# Mutating a minibinder against a chorismate--pyruvate lyase family protein

The target was a chorismate--pyruvate lyase family protein from Pseudomonadota.

Target sequence: MRTFPRPVHPPLLAWLRAEGSLTARLRAHGRVEVVVLQQGTQSLWPRERADLNTRSGHVREVMLLLNGLPAVWARSATPHRARQGPWKALANLGNRPLAELLFQRRHIQRDQLQPHRLTRRGQITGRIRQSWNKLHGATPASPLPRWARSSVFWRQGQPLRVLEALAPWTTQLPLR

Starting binder: QYSKKEEKLARQLYQKLMALAEQGKKLSKKEFKYFKKAMKKFRKKHPDMAKVLKPIMQYAVKNQ

This is the structural model for those sequences.
Amino acid sequence: MRTFPRPVHPPLLAWLRAEGSLTARLRAHGRVEVVVLQQGTQSLWPRERADLNTRSGHVREVMLLLNGLPAVWARSATPHRARQGPWKALANLGNRPLAELLFQRRHIQRDQLQPHRLTRRGQITGRIRQSWNKLHGATPASPLPRWARSSVFWRQGQPLRVLEALAPWTTQLPLR
Amino acid sequence: QYSKKEEKLARQLYQKLMALAEQGKKLSKKEFKYFKKAMKKFRKKHPDMAKVLKPIMQYAVKNQ
Repeated sequence: MRTFPRPVHPPLLAWLRAEGSLTARLRAHGRVEVVVLQQGTQSLWPRERADLNTRSGHVREVMLLLNGLPAVWARSATPHRARQGPWKALANLGNRPLAELLFQRRHIQRDQLQPHRLTRRGQITGRIRQSWNKLHGATPASPLPRWARSSVFWRQGQPLRVLEALAPWTTQLPLR
Repeated sequence: QYSKKEEKLARQLYQKLMALAEQGKKLSKKEFKYFKKAMKKFRKKHPDMAKVLKPIMQYAVKNQ
């Protein structure tokens, strides 16, 4: 593993590197529900600004529930001009999975997946903590994701960045 | 599919297991037997839910 620190174990590595839709891969194990946590214009994170070459954009944060259990926290971000053009379908997605826009349409290209180790005090962990431990009445000791993956999707030259943080238990599921 | 009652029970088991894992506490022999019995009941009635709950229990045990 070139970009991952030790000790990234094989099931975790497989999930971090799995091509295609995490939503589809979770559906192999049960019913997946999308809960929209937040959506709208935000000042973007430093890594998002670098990847999207803009300071603000449209952000959508969701929780993917597998059989009602929190499996993946996800955040998408796109520049305003992309949201007004090639990615305007995001505005009306509602509770549908983002994967419907990404993997069922032609002429969308995906950059290489990038792994992120989530530190206890990091910005990503802080944002997740605010939403994760309050979801579904979870009290207070639920473990936070320690790993995420990100990639940029391109449609008509406009980017959409997706970051997916995996609940610690999801990497124990068989990858199919 | 699951009833709302069954989904609530699964969420309660999940929350208990994750709380124990986060606190770093080992499962007592009694707690381990309790969770194993609950999983067996789910497996008989709802094998797809049990398949999801099994890795959750395995994670909680390994994180001890």

Nothing was measured in a lab: both the structures and the effect of each mutation were computed predictions.

## The middle of helix 1, and helix 2

Round 1 tried Y14L in the binder's first helix, and predicted affinity rose. The tyrosine had rested against target L69, P70 and W169; leucine kept L69 and W169 and traded P70 for S142. The binder shifted, bringing its R11, Q15 and M18 against target L69, A141 and P168, respectively, while losses included Q15's hydrogen bond to the target H136 backbone. The smaller hydrophobe probably allowed a better seating. This became the template, the best design so far and the base for further mutations.

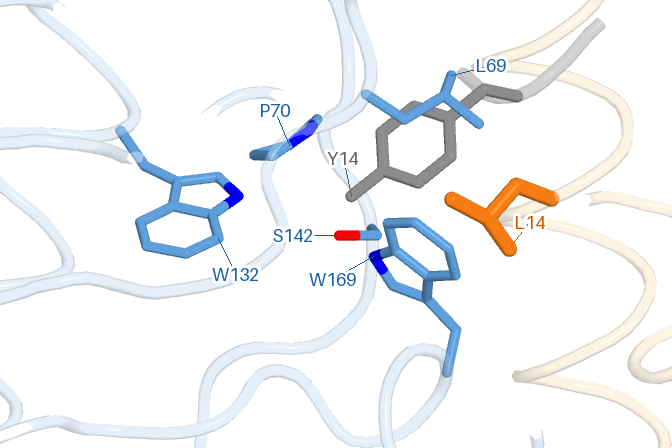
Y14L beside target L69, P70, S142 and W169, with the old side chain gray, the new one orange and target residues blue. Here and below, any dashes link polar atoms that lie close in one sampled model; the text counts only contacts that most of the models share.

In round 2, K45R on helix 2 sent computed binding sharply down. The lysine had no consistent target contact, yet the arginine variant could not be placed reliably. The contacts did not explain this, and K45 stayed.

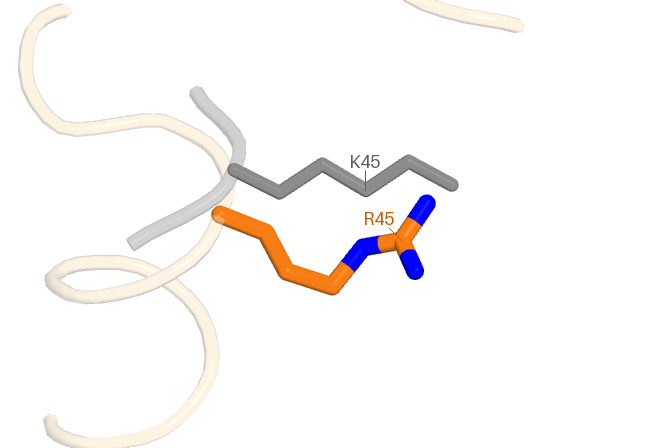
K45R, with no target residue near enough to draw.

Round 3 tested L14A, and predicted affinity was far lower. No dependable binding mode emerged, probably because a methyl group could not fill the space leucine had occupied among target L69, S142 and W169. The template kept L14.

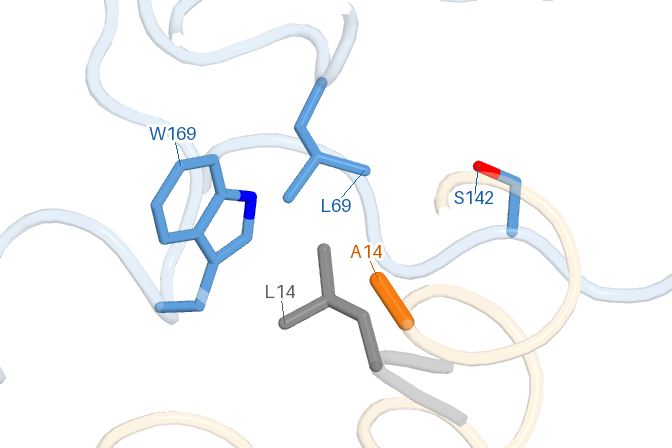
L14A with target L69, S142 and W169.

## The N-terminus and the helix 3 proline

Q1D/P55E, in round 4, made predicted affinity fall steeply and was discarded. Binder Q1 had only brushed target R31, and P55 had grazed target Q172 and L173. With two new acidic side chains the complex became uncertain, and neither mutation could be blamed individually.

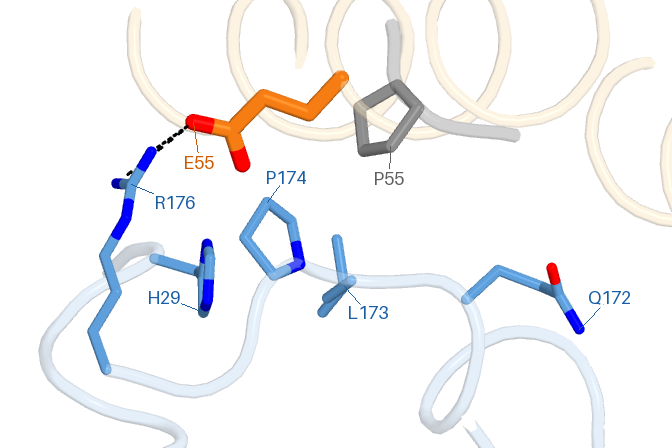
P55E with target H29, Q172, L173, P174 and R176.

Round 5 made P55M alone, and computed binding again went far down. Methionine might have extended the light contact with target Q172 and L173, but no clear arrangement was found. Proline's compactness or its effect on the helix's shape may have mattered, and it remained.

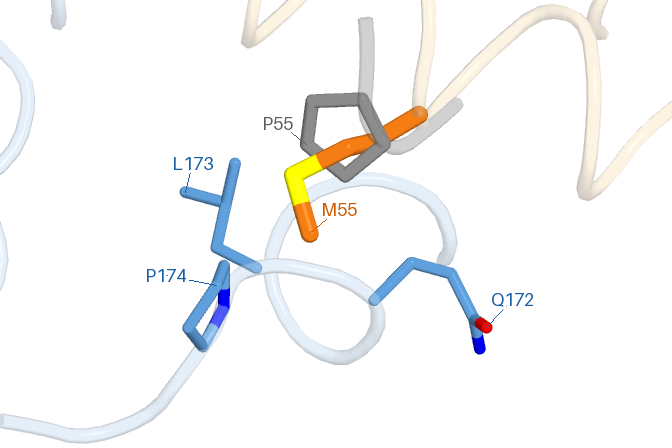
P55M near target Q172, L173 and P174.

With Y2P in round 6, predicted affinity was much lower. The tyrosine, in the binder's N-terminal loop, had leaned on target N67, whereas the variant had no settled position. Losing the aromatic ring or restricting the backbone could have been responsible. Y2 was retained.

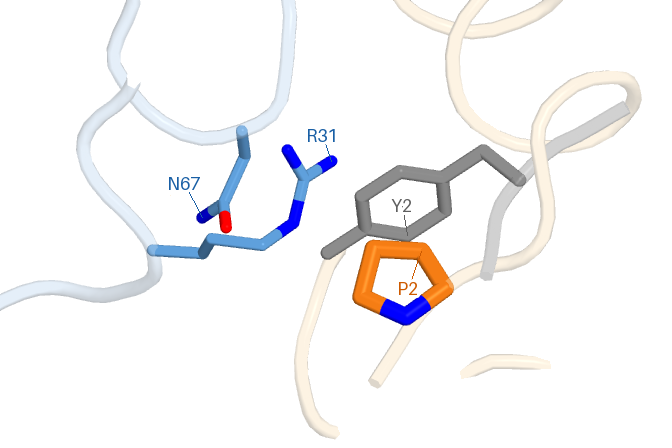
Y2P near target R31 and N67.

## Helix 1 along target G68 and L69

Round 7 introduced A10V, and predicted affinity fell a long way. Alanine had just reached target L69, and the valine variant could not be positioned with confidence. A branched side chain may have crowded this spot or weakened the helix, and the template kept A10.

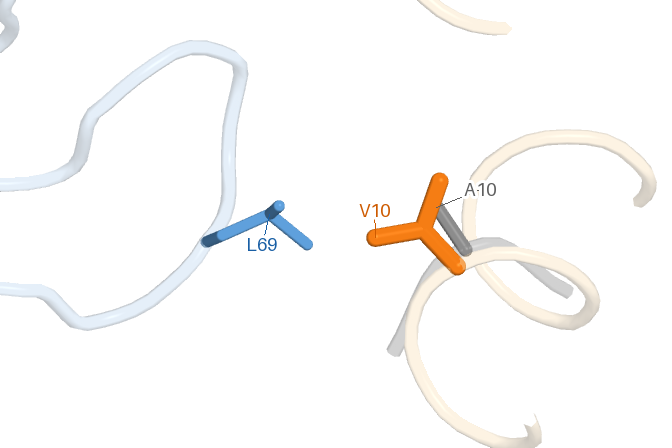
A10V laid onto the template's pose, beside target L69.

Round 8's E7D also lowered computed binding greatly and was dropped. Glutamate had skimmed target G68; with aspartate, the binding mode was unresolved. Aspartate kept the charge with less reach and a poorer helix propensity, either of which could have hurt.

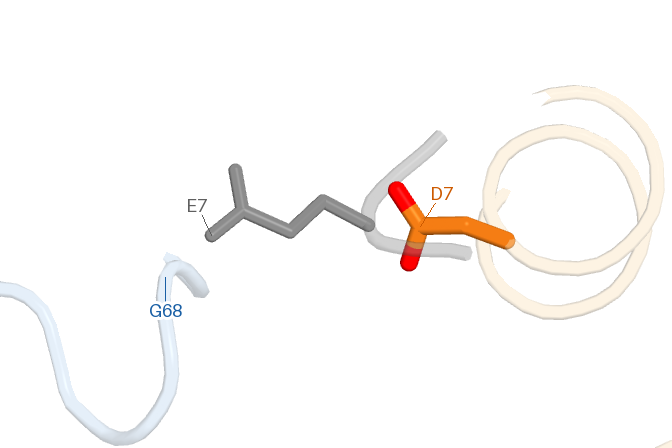
E7D overlaid on the template's pose, beside target G68.

Round 9 combined E7F/E22D, and predicted affinity was far lower, leaving the template unchanged. Binder E7 had lightly touched target G68, and E22 had been at the fringe of target P143, R146 and P168. No reliable complex formed, and the bulky ring's effect could not be separated from the shortened acid's.

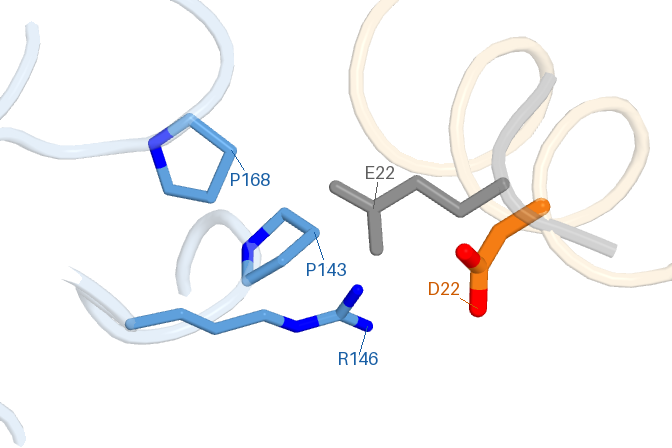
E22D superimposed on the template's pose, with target P143, R146 and P168.

E7L followed in round 10, and predicted affinity rose sharply. Leucine settled against target G68, which glutamate had hardly reached, although binder R11 lost its contact with target L69. Glycine leaves its backbone accessible, and a nonpolar, helix-friendly side chain plausibly covered it better than either acid. Round 9 hinted that not every hydrophobe would do, though E22D confounded that result. L7 joined L14 in the template.

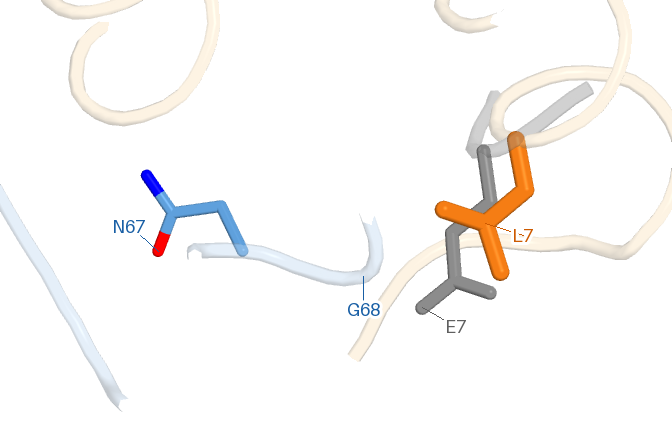
E7L with target N67 and G68.

## The face of helix 3

Round 11 tried Y59W, and computed binding went down. Tryptophan lay against target Q172 as tyrosine had and added a hydrogen bond to it, but binder I56 lost its own contact with that residue. The new bond apparently did not repay the disturbed packing, and the template kept Y59.

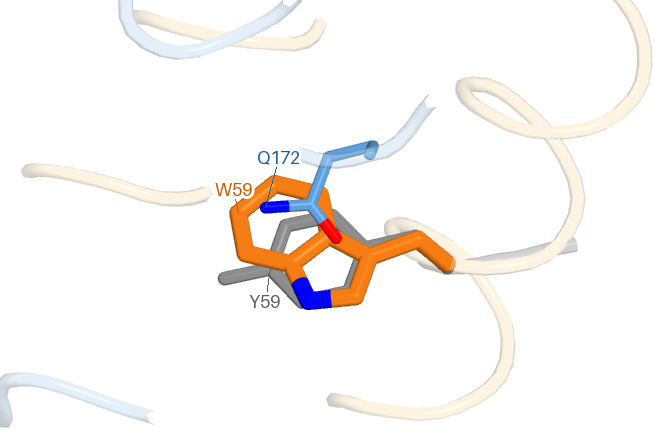
Y59W beside target Q172.

After K51R in round 12, predicted affinity was essentially unchanged. Lysine had no lasting contact, and arginine only grazed target H29, presumably too lightly to matter. It was not carried forward.

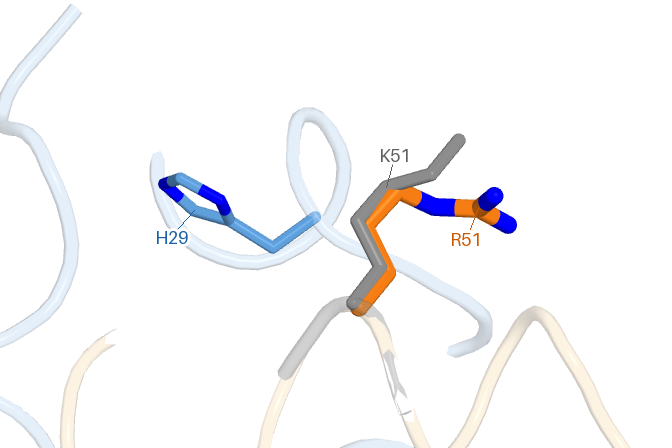
K51R beside target H29.

Round 13 brought L53W, and predicted affinity fell heavily. Leucine had made marginal contact with target L69, and the variant found no trustworthy placement. The large ring may have disrupted the interface or the binder's own helix packing. L53 stayed.

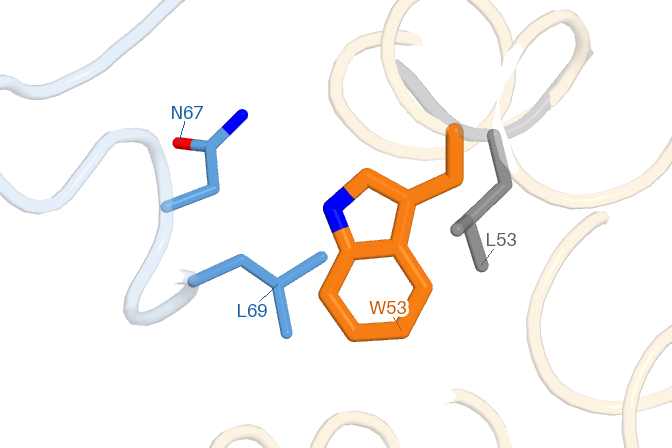
L53W with target N67 and L69.

## Helices 1 and 3 together

For M18F/P55A in round 14, computed binding went far down. Phenylalanine met the same target residues as methionine, P143, P168 and W169, and alanine touched target Q172. Elsewhere, binder Y2 gained a hydrogen bond to target N67, while binder D48 lost its backbone bond there and met target G30. Binder Q15 and V52 also came away from target P140 and H29, respectively. This suggested a poorer overall fit, which either mutation could have caused. Neither was kept.

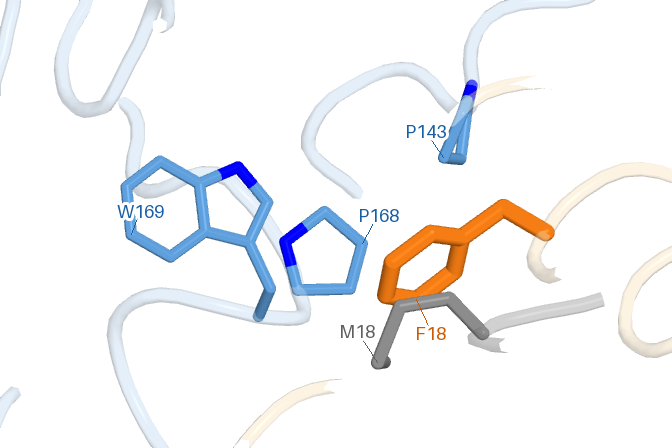
M18F among target P143, P168 and W169.

Round 15 paired L7E/K62L, and predicted affinity was much lower, so the template stood. Binder L7 had covered target G68, K62 had no regular partner, and the variant's placement was uncertain. Undoing round 10 was probably enough to explain the loss, leaving K62L's own effect unknown.

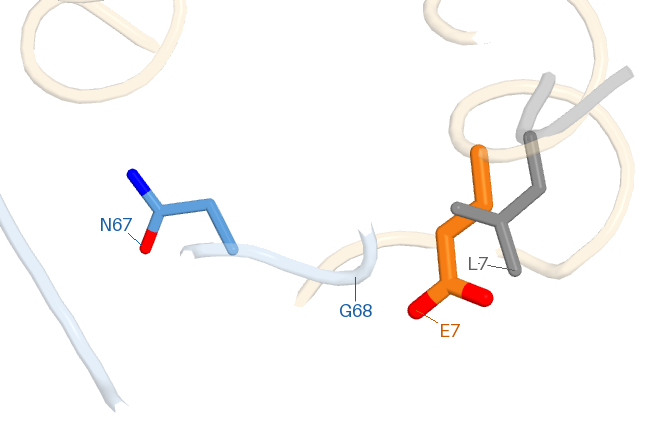
L7E with target N67 and G68.

Round 16 tested Q15A/Y59W, and predicted affinity was higher. Glutamine had lain against target P140, A141 and S142; alanine kept P140 and A141. Binder W59 rested on target Q172 without the hydrogen bond of round 11, while binder R11 gained contact with target L135, and P55 with target Q172. Since Y59W alone had hurt this same template, the gain pointed to Q15A, perhaps because a small side chain fitted more easily against the target loop. Both mutations were kept.

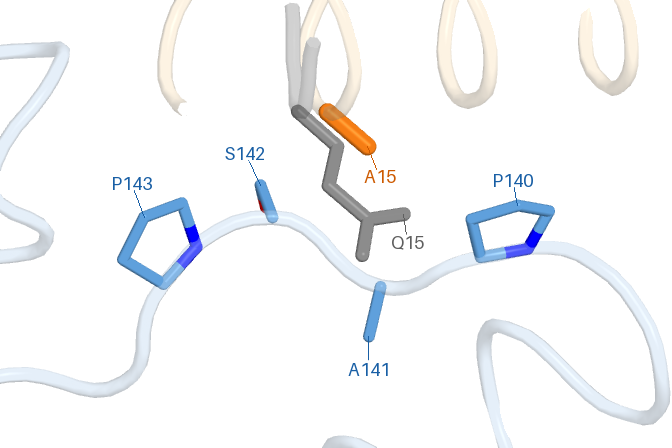
Q15A along target P140, A141, S142 and P143.

## The whole interface

The best design carried E7L/Y14L/Q15A/Y59W, with a confidently modelled interface and far higher predicted affinity than the start.

Final binder: QYSKKELKLARQLLAKLMALAEQGKKLSKKEFKYFKKAMKKFRKKHPDMAKVLKPIMQWAVKNQ

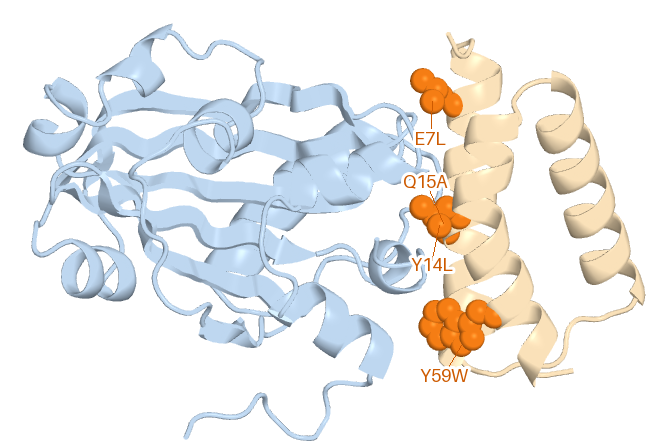
The final complex, with the target pale blue, the binder pale orange and the side chains changed by E7L/Y14L/Q15A/Y59W as orange spheres.

On binder helix 1, the predictions favored modestly sized nonpolar side chains: leucine at 7 over target G68, leucine at 14 against target L69, S142 and W169, and alanine at 15 beside target P140 and A141. Binder M18 covered target P143, P168 and W169. Polar contacts accompanied these, with binder R11 hydrogen bonding to the target backbone at G68 and L135, and binder E22 forming a salt bridge with target R146.

On helix 3, the favored design kept hydrophobic M49, V52 and I56 against a target surface including L66, L69, W169 and L173. Binder Y2 and the D48 backbone held target N67, while binder P55 and W59 met target Q172, though tryptophan was never shown to beat tyrosine.

The predictions disfavored acids at binder position 7, alanine or tyrosine at 14, the larger V10 and W53, proline at 2, arginine at 45, and every variant that replaced P55. Overall they favored a close nonpolar fit over added bulk, and having little target contact did not make a position safe to mutate.